# Minibinder mutants against a HotDog ACOT-type domain-containing protein

This site on a HotDog ACOT-type domain-containing protein poses a mixed chemical problem: a strand edge offers backbone hydrogen bonds, while nonpolar and charged side chains lie close together on the surrounding sheet and helix. All structures and binding effects here are inferred by computation, not observed in experiments.

Target sequence: MNFHTRKWVKPEDLNPNGTLFGGSLLRWIDEEAAIYAICQLDNQRVVTKFMSEINFVSSARQGDIIELGMIATHFGNTSITLRCEVRNKITRKSILTVEKMVFVNLDENGEPAPHGQTKICYADEAFARNRGNRPPVAQPPVGDTDAGARAEADTMH

Starting minibinder, 89 residues: DLDDEDPEDAATLRIALGPEAFEKWKKGFDSAEFIAEVRRLLEKNAAANPNLKLLPNPFPDGEALGNQDAFRFEYNGVIEIILLLRKKQ

Modelled complex:
Amino acid sequence: MNFHTRKWVKPEDLNPNGTLFGGSLLRWIDEEAAIYAICQLDNQRVVTKFMSEINFVSSARQGDIIELGMIATHFGNTSITLRCEVRNKITRKSILTVEKMVFVNLDENGEPAPHGQTKICYADEAFARNRGNRPPVAQPPVGDTDAGARAEADTMH
Amino acid sequence: DLDDEDPEDAATLRIALGPEAFEKWKKGFDSAEFIAEVRRLLEKNAAANPNLKLLPNPFPDGEALGNQDAFRFEYNGVIEIILLLRKKQ
Repeated sequence: MNFHTRKWVKPEDLNPNGTLFGGSLLRWIDEEAAIYAICQLDNQRVVTKFMSEINFVSSARQGDIIELGMIATHFGNTSITLRCEVRNKITRKSILTVEKMVFVNLDENGEPAPHGQTKICYADEAFARNRGNRPPVAQPPVGDTDAGARAEADTMH
Repeated sequence: DLDDEDPEDAATLRIALGPEAFEKWKKGFDSAEFIAEVRRLLEKNAAANPNLKLLPNPFPDGEALGNQDAFRFEYNGVIEIILLLRKKQ
């Protein structure tokens, strides 16, 4: 899980009861998850298709600093699935989780297209990433049932 | 492709949209006309199926990232899905 994004909860982000509005939070999650998906698929043409298993765990208040974390959990033929978590940066307390957030890779005509990715490169898993670009990945031979590999493009050590 | 995600999610989406619209949706068909059709189908199917319940849109302005409409629903009181549809520009 990579917590690359921090947000300072501001007065305009609050609902009337003084807590972070869930809709604002879901918008930030969709934006950050889209950026993550773009990087994993090396394609700016992605769309969010759906979110599933959304858990509102706790509230955030004005002045809280929150961090948003993303990780790919599955690679389909034309899709990528992420798990998303939001937590308080200081207390580490979980605020919201999205267990499945599904993006679709699109061609220049806006139609779903194979992305050719089958795994995640982890920055902490040693040796796969100091090449700059990931090697071309063989397309799944049958269906879209390849088990998603967890991968993260990162700056190498 | 999308059928591989979670069988319960796929089945729920198929119930919510109906089989014809579900197949269109999987193919990325997001015209303004299709988005309006999806809204109509969700309202109709939730009225007909007591296990399917529409929920308020979670986004402040009714849009997610970029010109997207969002539809929130739950199935069997357990499976909550937010469906996102992008209008082509």

Every mutation is in the binder, and each mutant is built on and compared with the baseline, the best design so far.

Mutant 1. Tryptophan in place of Phe59 is predicted to be strongly deleterious. The original loop phenylalanine rests against Leu26 and Arg27 of the target helix, whereas the mutant cannot be placed reliably on the target. The larger indole may fit this surface poorly. Phe59 stays.

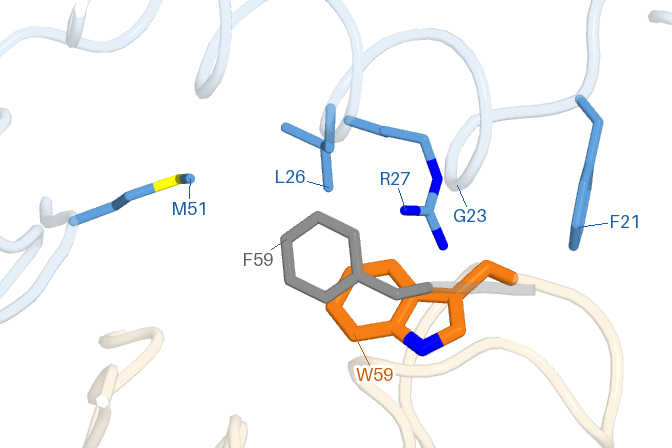
Tryptophan (orange) in place of Phe59 (gray), overlaid on the earlier design's pose, with target residues including Leu26 and Arg27 in blue. Here and below, any dashes link polar atoms that lie close in one sampled model; the text follows the consensus of the predictions, so the two can differ.

Mutant 2. Phenylalanine in place of Trp25 is predicted to be neutral. This second-helix position keeps its contact and backbone hydrogen bond with target Lys49 but no longer reaches target Phe50. Elsewhere, binder Asp30 gains a salt bridge to Lys49, perhaps offsetting that loss and others at binder Asp1 and Ile82. The baseline keeps Trp25.

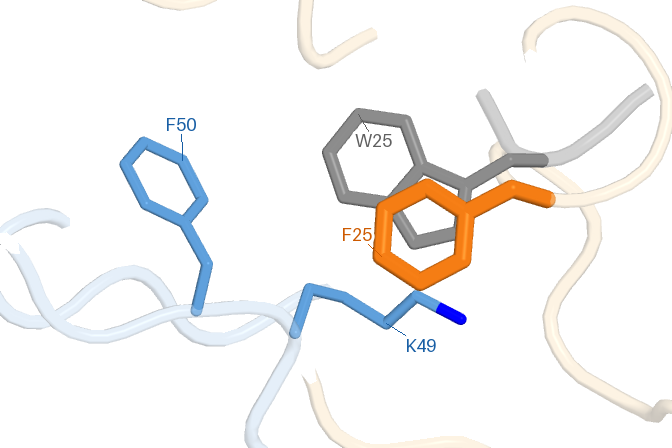
Phenylalanine in place of Trp25, beside target Lys49 and Phe50.

Mutant 3. With asparagine in place of Asp9 and histidine in place of Phe59, the design is predicted to bind far worse. Asp9, in the first helix, touches target Phe50, hydrogen-bonds to Ser52 and pairs with Lys100. The mutant removes that charge, makes the ring facing target Leu26 more polar, and has no dependable pose. Either change could be responsible, and neither is kept.

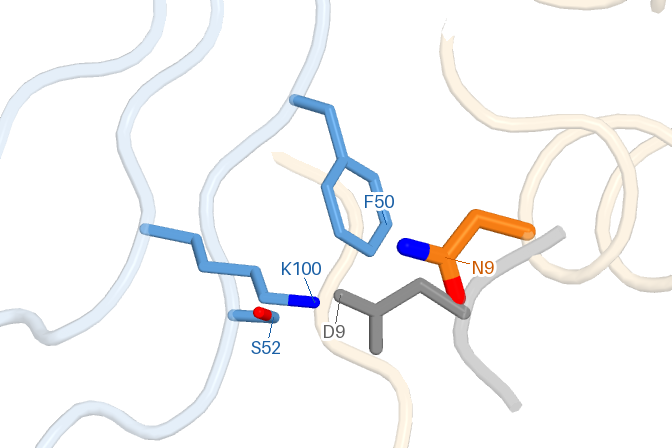
Asparagine in place of Asp9, with target Phe50, Ser52 and Lys100.

Mutant 4. Serine in place of Asp1 and glutamate in place of Ile82 give a much poorer predicted binder. Asp1 originally hydrogen-bonds to target Asn77, Thr78 and Ser79, while Ile82, on the third strand, lies against target Met51 and Ile54. No convincing complex emerges for the mutant. Burying a carboxylate in that nonpolar patch is plausibly costly, though the serine may also matter. Both are dropped.

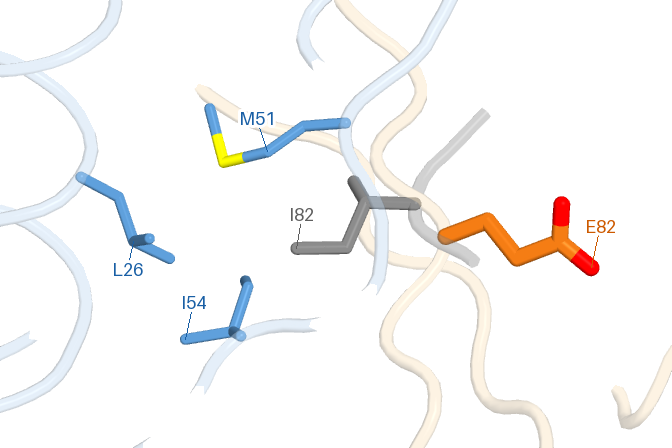
Glutamate in place of Ile82, among target Leu26, Met51 and Ile54.

Mutant 5. Serine in place of Glu5, together with phenylalanine in place of Leu83, is predicted to be strongly beneficial. Loop position 5 gives up its contact with target Val102. Where Leu83 only grazes the target, Phe83 lies against Thr48, Lys49 and Met51 and pairs with the Lys49 backbone. The pose shifts, and the third strand pairs one residue out of its former register: binder Ile79 now bonds to the backbone of target Glu53 and Ile54. Binder Asp1 loses hydrogen bonds. A better-seated strand may explain the gain, although the mutations are not tested separately. This becomes the baseline.

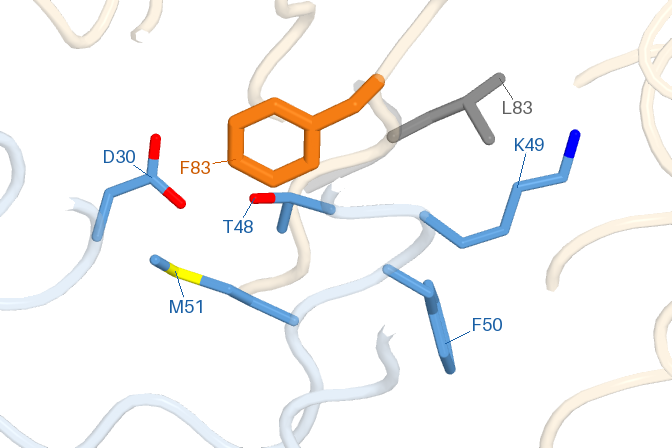
Phenylalanine in place of Leu83, with target residues including Thr48, Lys49 and Met51.

Mutant 6. Leucine in place of Val78 leaves predicted binding about the same. Both side chains touch target Glu53 from the third strand, so the extra carbon appears to find nothing new. Val78 remains.

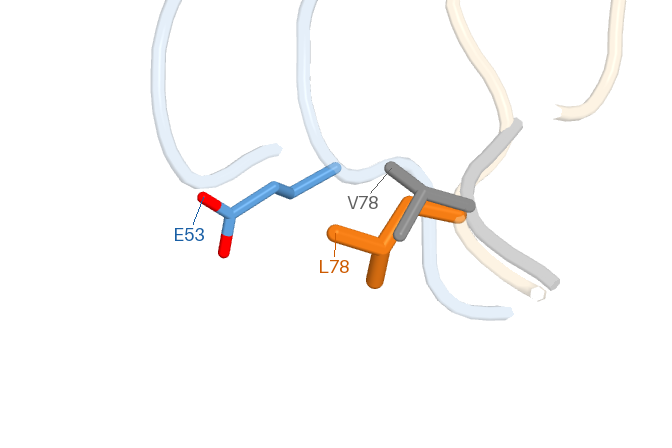
Leucine in place of Val78, next to target Glu53.

Mutant 7. Alanine in place of Asp9 is predicted to be neutral. The pose shifts, and alanine retains contact with target Phe50 without the salt bridge to Lys100. It also removes a negative charge near target Glu53, so lost attraction and relieved repulsion may cancel. The baseline is unchanged.

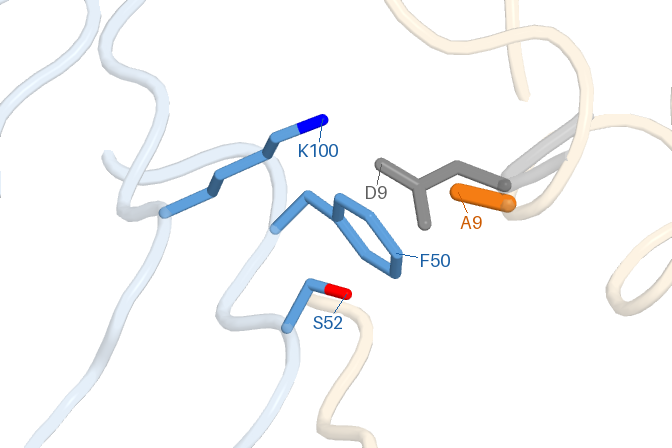
Alanine in place of Asp9, with target Phe50, Ser52 and Lys100.

Mutant 8. Alanine in place of Ile81 and valine in place of Ile82 make a poorer predicted binder. In the current register, Ile81 reaches target Leu26, Met51 and Ile54; alanine keeps only Met51, including the backbone hydrogen bond. Val82 largely withdraws from target Phe50, and binder Asp61 loses its salt bridge to target Arg27. Reduced nonpolar burial along the strand is a likely cause. Both isoleucines stay.

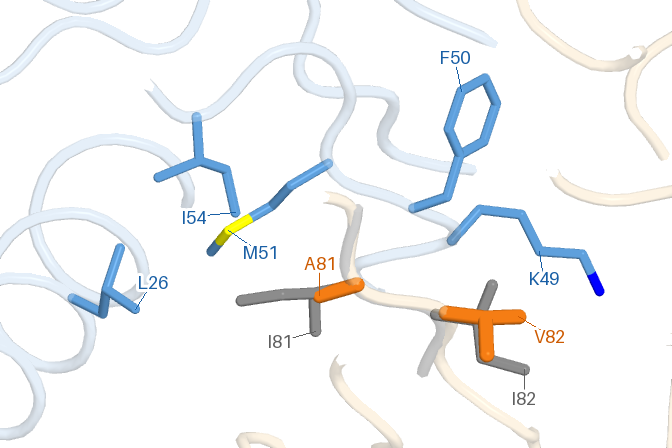
Alanine in place of Ile81 and valine in place of Ile82, with target Leu26, Lys49, Phe50, Met51 and Ile54.

Mutant 9. With glutamine in place of Pro58 and threonine in place of Glu80, the design is predicted to bind about as well as the baseline. Loop residue Pro58 hardly meets the target, whereas glutamine reaches Phe21 and hydrogen-bonds to the Gly23 backbone. On the strand, threonine forfeits glutamate's contact with target Phe50 and hydrogen bond to Ser52. Gains and losses may balance, and neither mutation is carried forward.

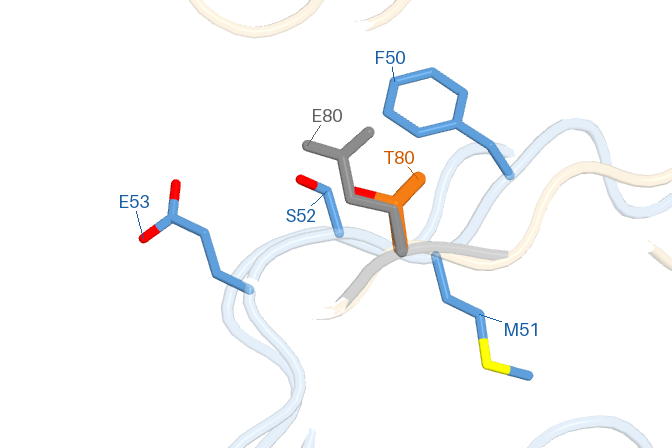
Threonine in place of Glu80, alongside target Phe50 through Glu53.

Mutant 10. Methionine in place of Arg72 yields a better predicted binder. From the second strand, arginine only brushes target Leu26, while methionine settles against target Phe56. A flexible, uncharged side chain probably suits this nonpolar patch better. Contact with target Phe50 also passes from binder Glu80 and Ile82 to Phe83. Met72 joins the baseline.

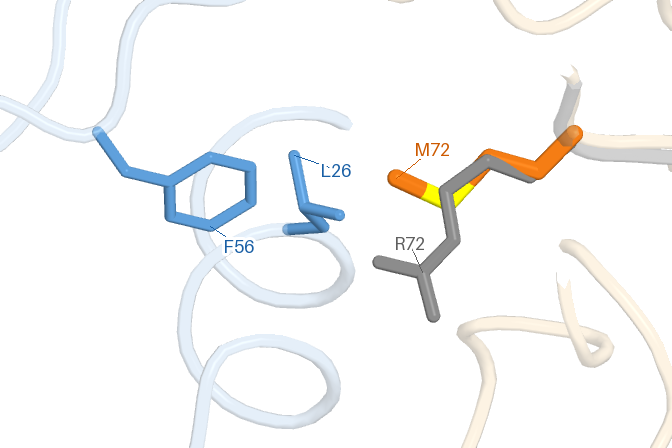
Methionine in place of Arg72, near target Leu26 and Phe56.

Mutant 11. Glutamate in place of Asp1 and threonine in place of Asp61 are together predicted to be neutral. Position 1 keeps its backbone hydrogen bond to target Thr78. Loop position 61 loses its salt bridge to target Arg27, while binder Asp3 gains a hydrogen bond to target Ser79. The bridge seems dispensable in this setting. Neither mutation is adopted.

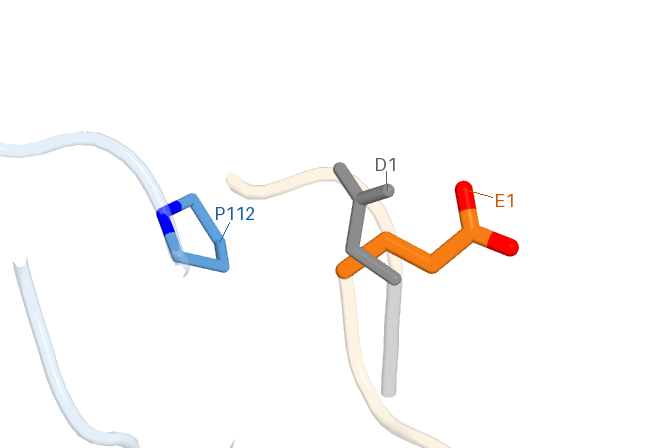
Glutamate in place of Asp1, with target Pro112.

Mutant 12. With leucine in place of Ser5 and lysine in place of Glu80, the design is predicted to bind better. Ser5 has no consistent partner, but leucine meets target Phe50. Lys80 preserves the hydrogen bond to target Ser52 and also reaches Phe50, as does binder Ile82, although Met72 loses touch with target Phe56. Fuller burial of Phe50 may help, as might a positive charge near target Glu53; the two contributions cannot be separated. Both mutations enter the baseline.

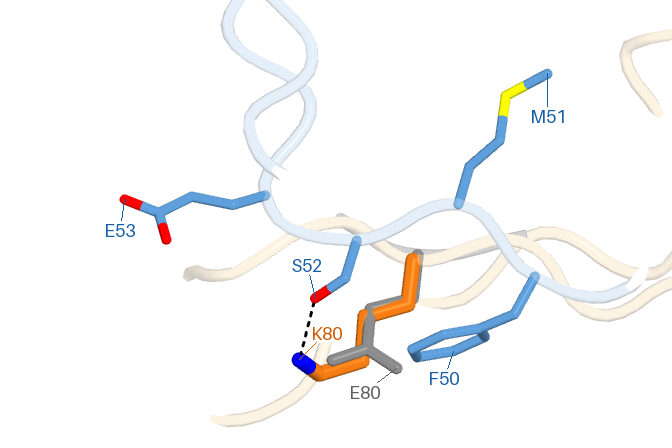
Lysine in place of Glu80, alongside target Phe50 through Glu53.

Mutant 13. Histidine in place of Asp4 and glutamate in place of Phe29 make little difference to predicted binding. Loop position 4 touches target His74 with either side chain, and loop position 29 has no lasting target contact before or after. The baseline stands.

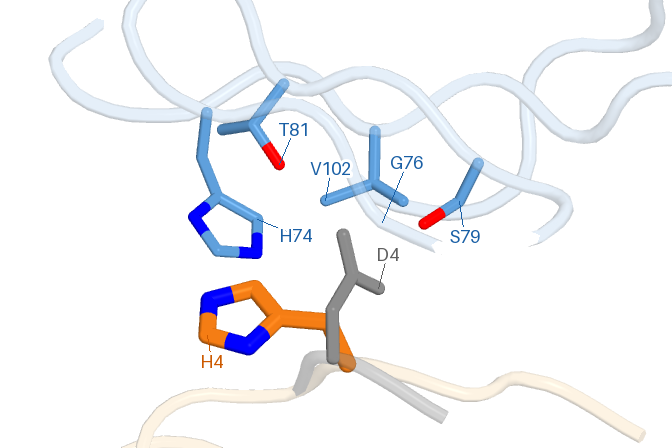
Histidine in place of Asp4, with target residues including His74, Ser79 and Val102.

Mutant 14. Aspartate in place of Phe83 is predicted to be strongly deleterious. Aspartate still touches target Thr48 and pairs with the Lys49 backbone, but loses Met51. Binder Gln68 also loses its hydrogen bond to the Thr48 backbone. A short, charged group probably pays to shed water here without replacing the ring's nonpolar contact. Phe83 is retained.

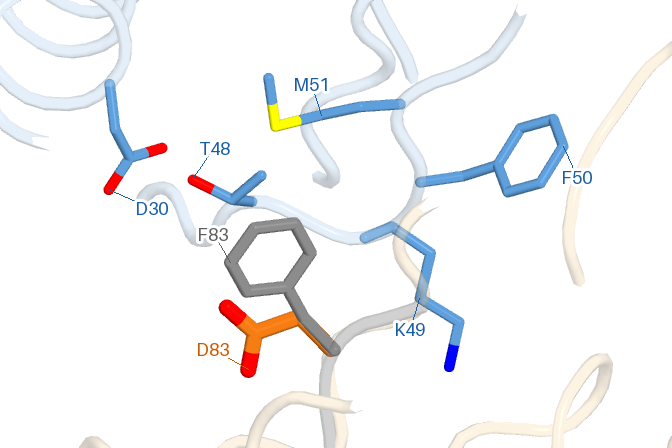
Aspartate in place of Phe83, with target Asp30 and Thr48 through Met51.

Mutant 15. Leucine in place of Gln68, combined with aspartate in place of Phe83, gives a poorer predicted binder. The leucine side chain, on the second strand, cannot hydrogen-bond to target Thr48, and Asp83 again misses target Met51. The pose shifts, but the contacts do not explain why the penalty is smaller than for aspartate alone. Neither mutation is kept.

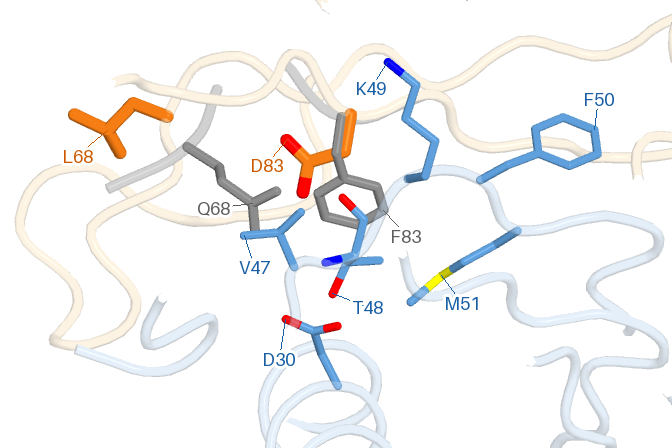
Aspartate in place of Phe83 and leucine in place of Gln68, with target Asp30 and Val47 through Met51.

The best design overall is mutant 12, predicted to bind far better than the start, with a confidently modelled interface. It carries leucine in place of Glu5, methionine in place of Arg72, lysine in place of Glu80 and phenylalanine in place of Leu83.

Final sequence: DLDDLDPEDAATLRIALGPEAFEKWKKGFDSAEFIAEVRRLLEKNAAANPNLKLLPNPFPDGEALGNQDAFMFEYNGVIKIIFLLRKKQ

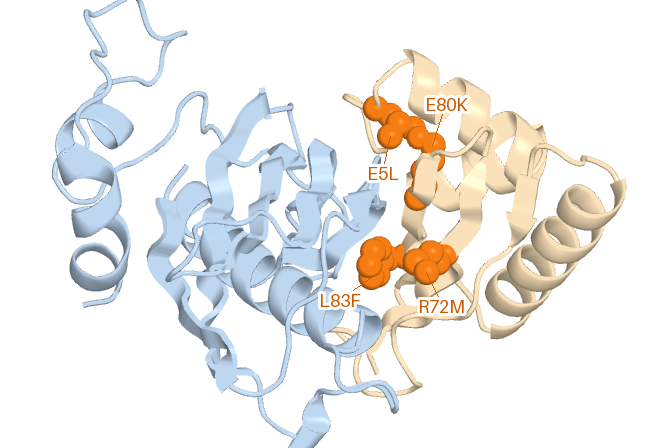
The final complex, with the target pale blue, the binder pale orange and side chains that differ from the start as orange spheres.

The predictions favor a binder strand that pairs with the target backbone from Lys49 to Ile54 and carries substantial nonpolar side chains. Binder Ile79, Ile81 and Phe83 cover the face bearing target Met51, Ile54 and Phe56, with methionine preferred over arginine at nearby binder position 72. On the other face, binder Leu5, Leu13, Trp25, Lys80 and Ile82 surround target Phe50, while binder Phe59 separately meets the target helix. Individual salt bridges from binder Asp9 and Asp61 appear less important. The predictions argue against enlarging Phe59 to tryptophan, shortening Ile81 and Ile82 together, or pointing a carboxylate toward target Met51.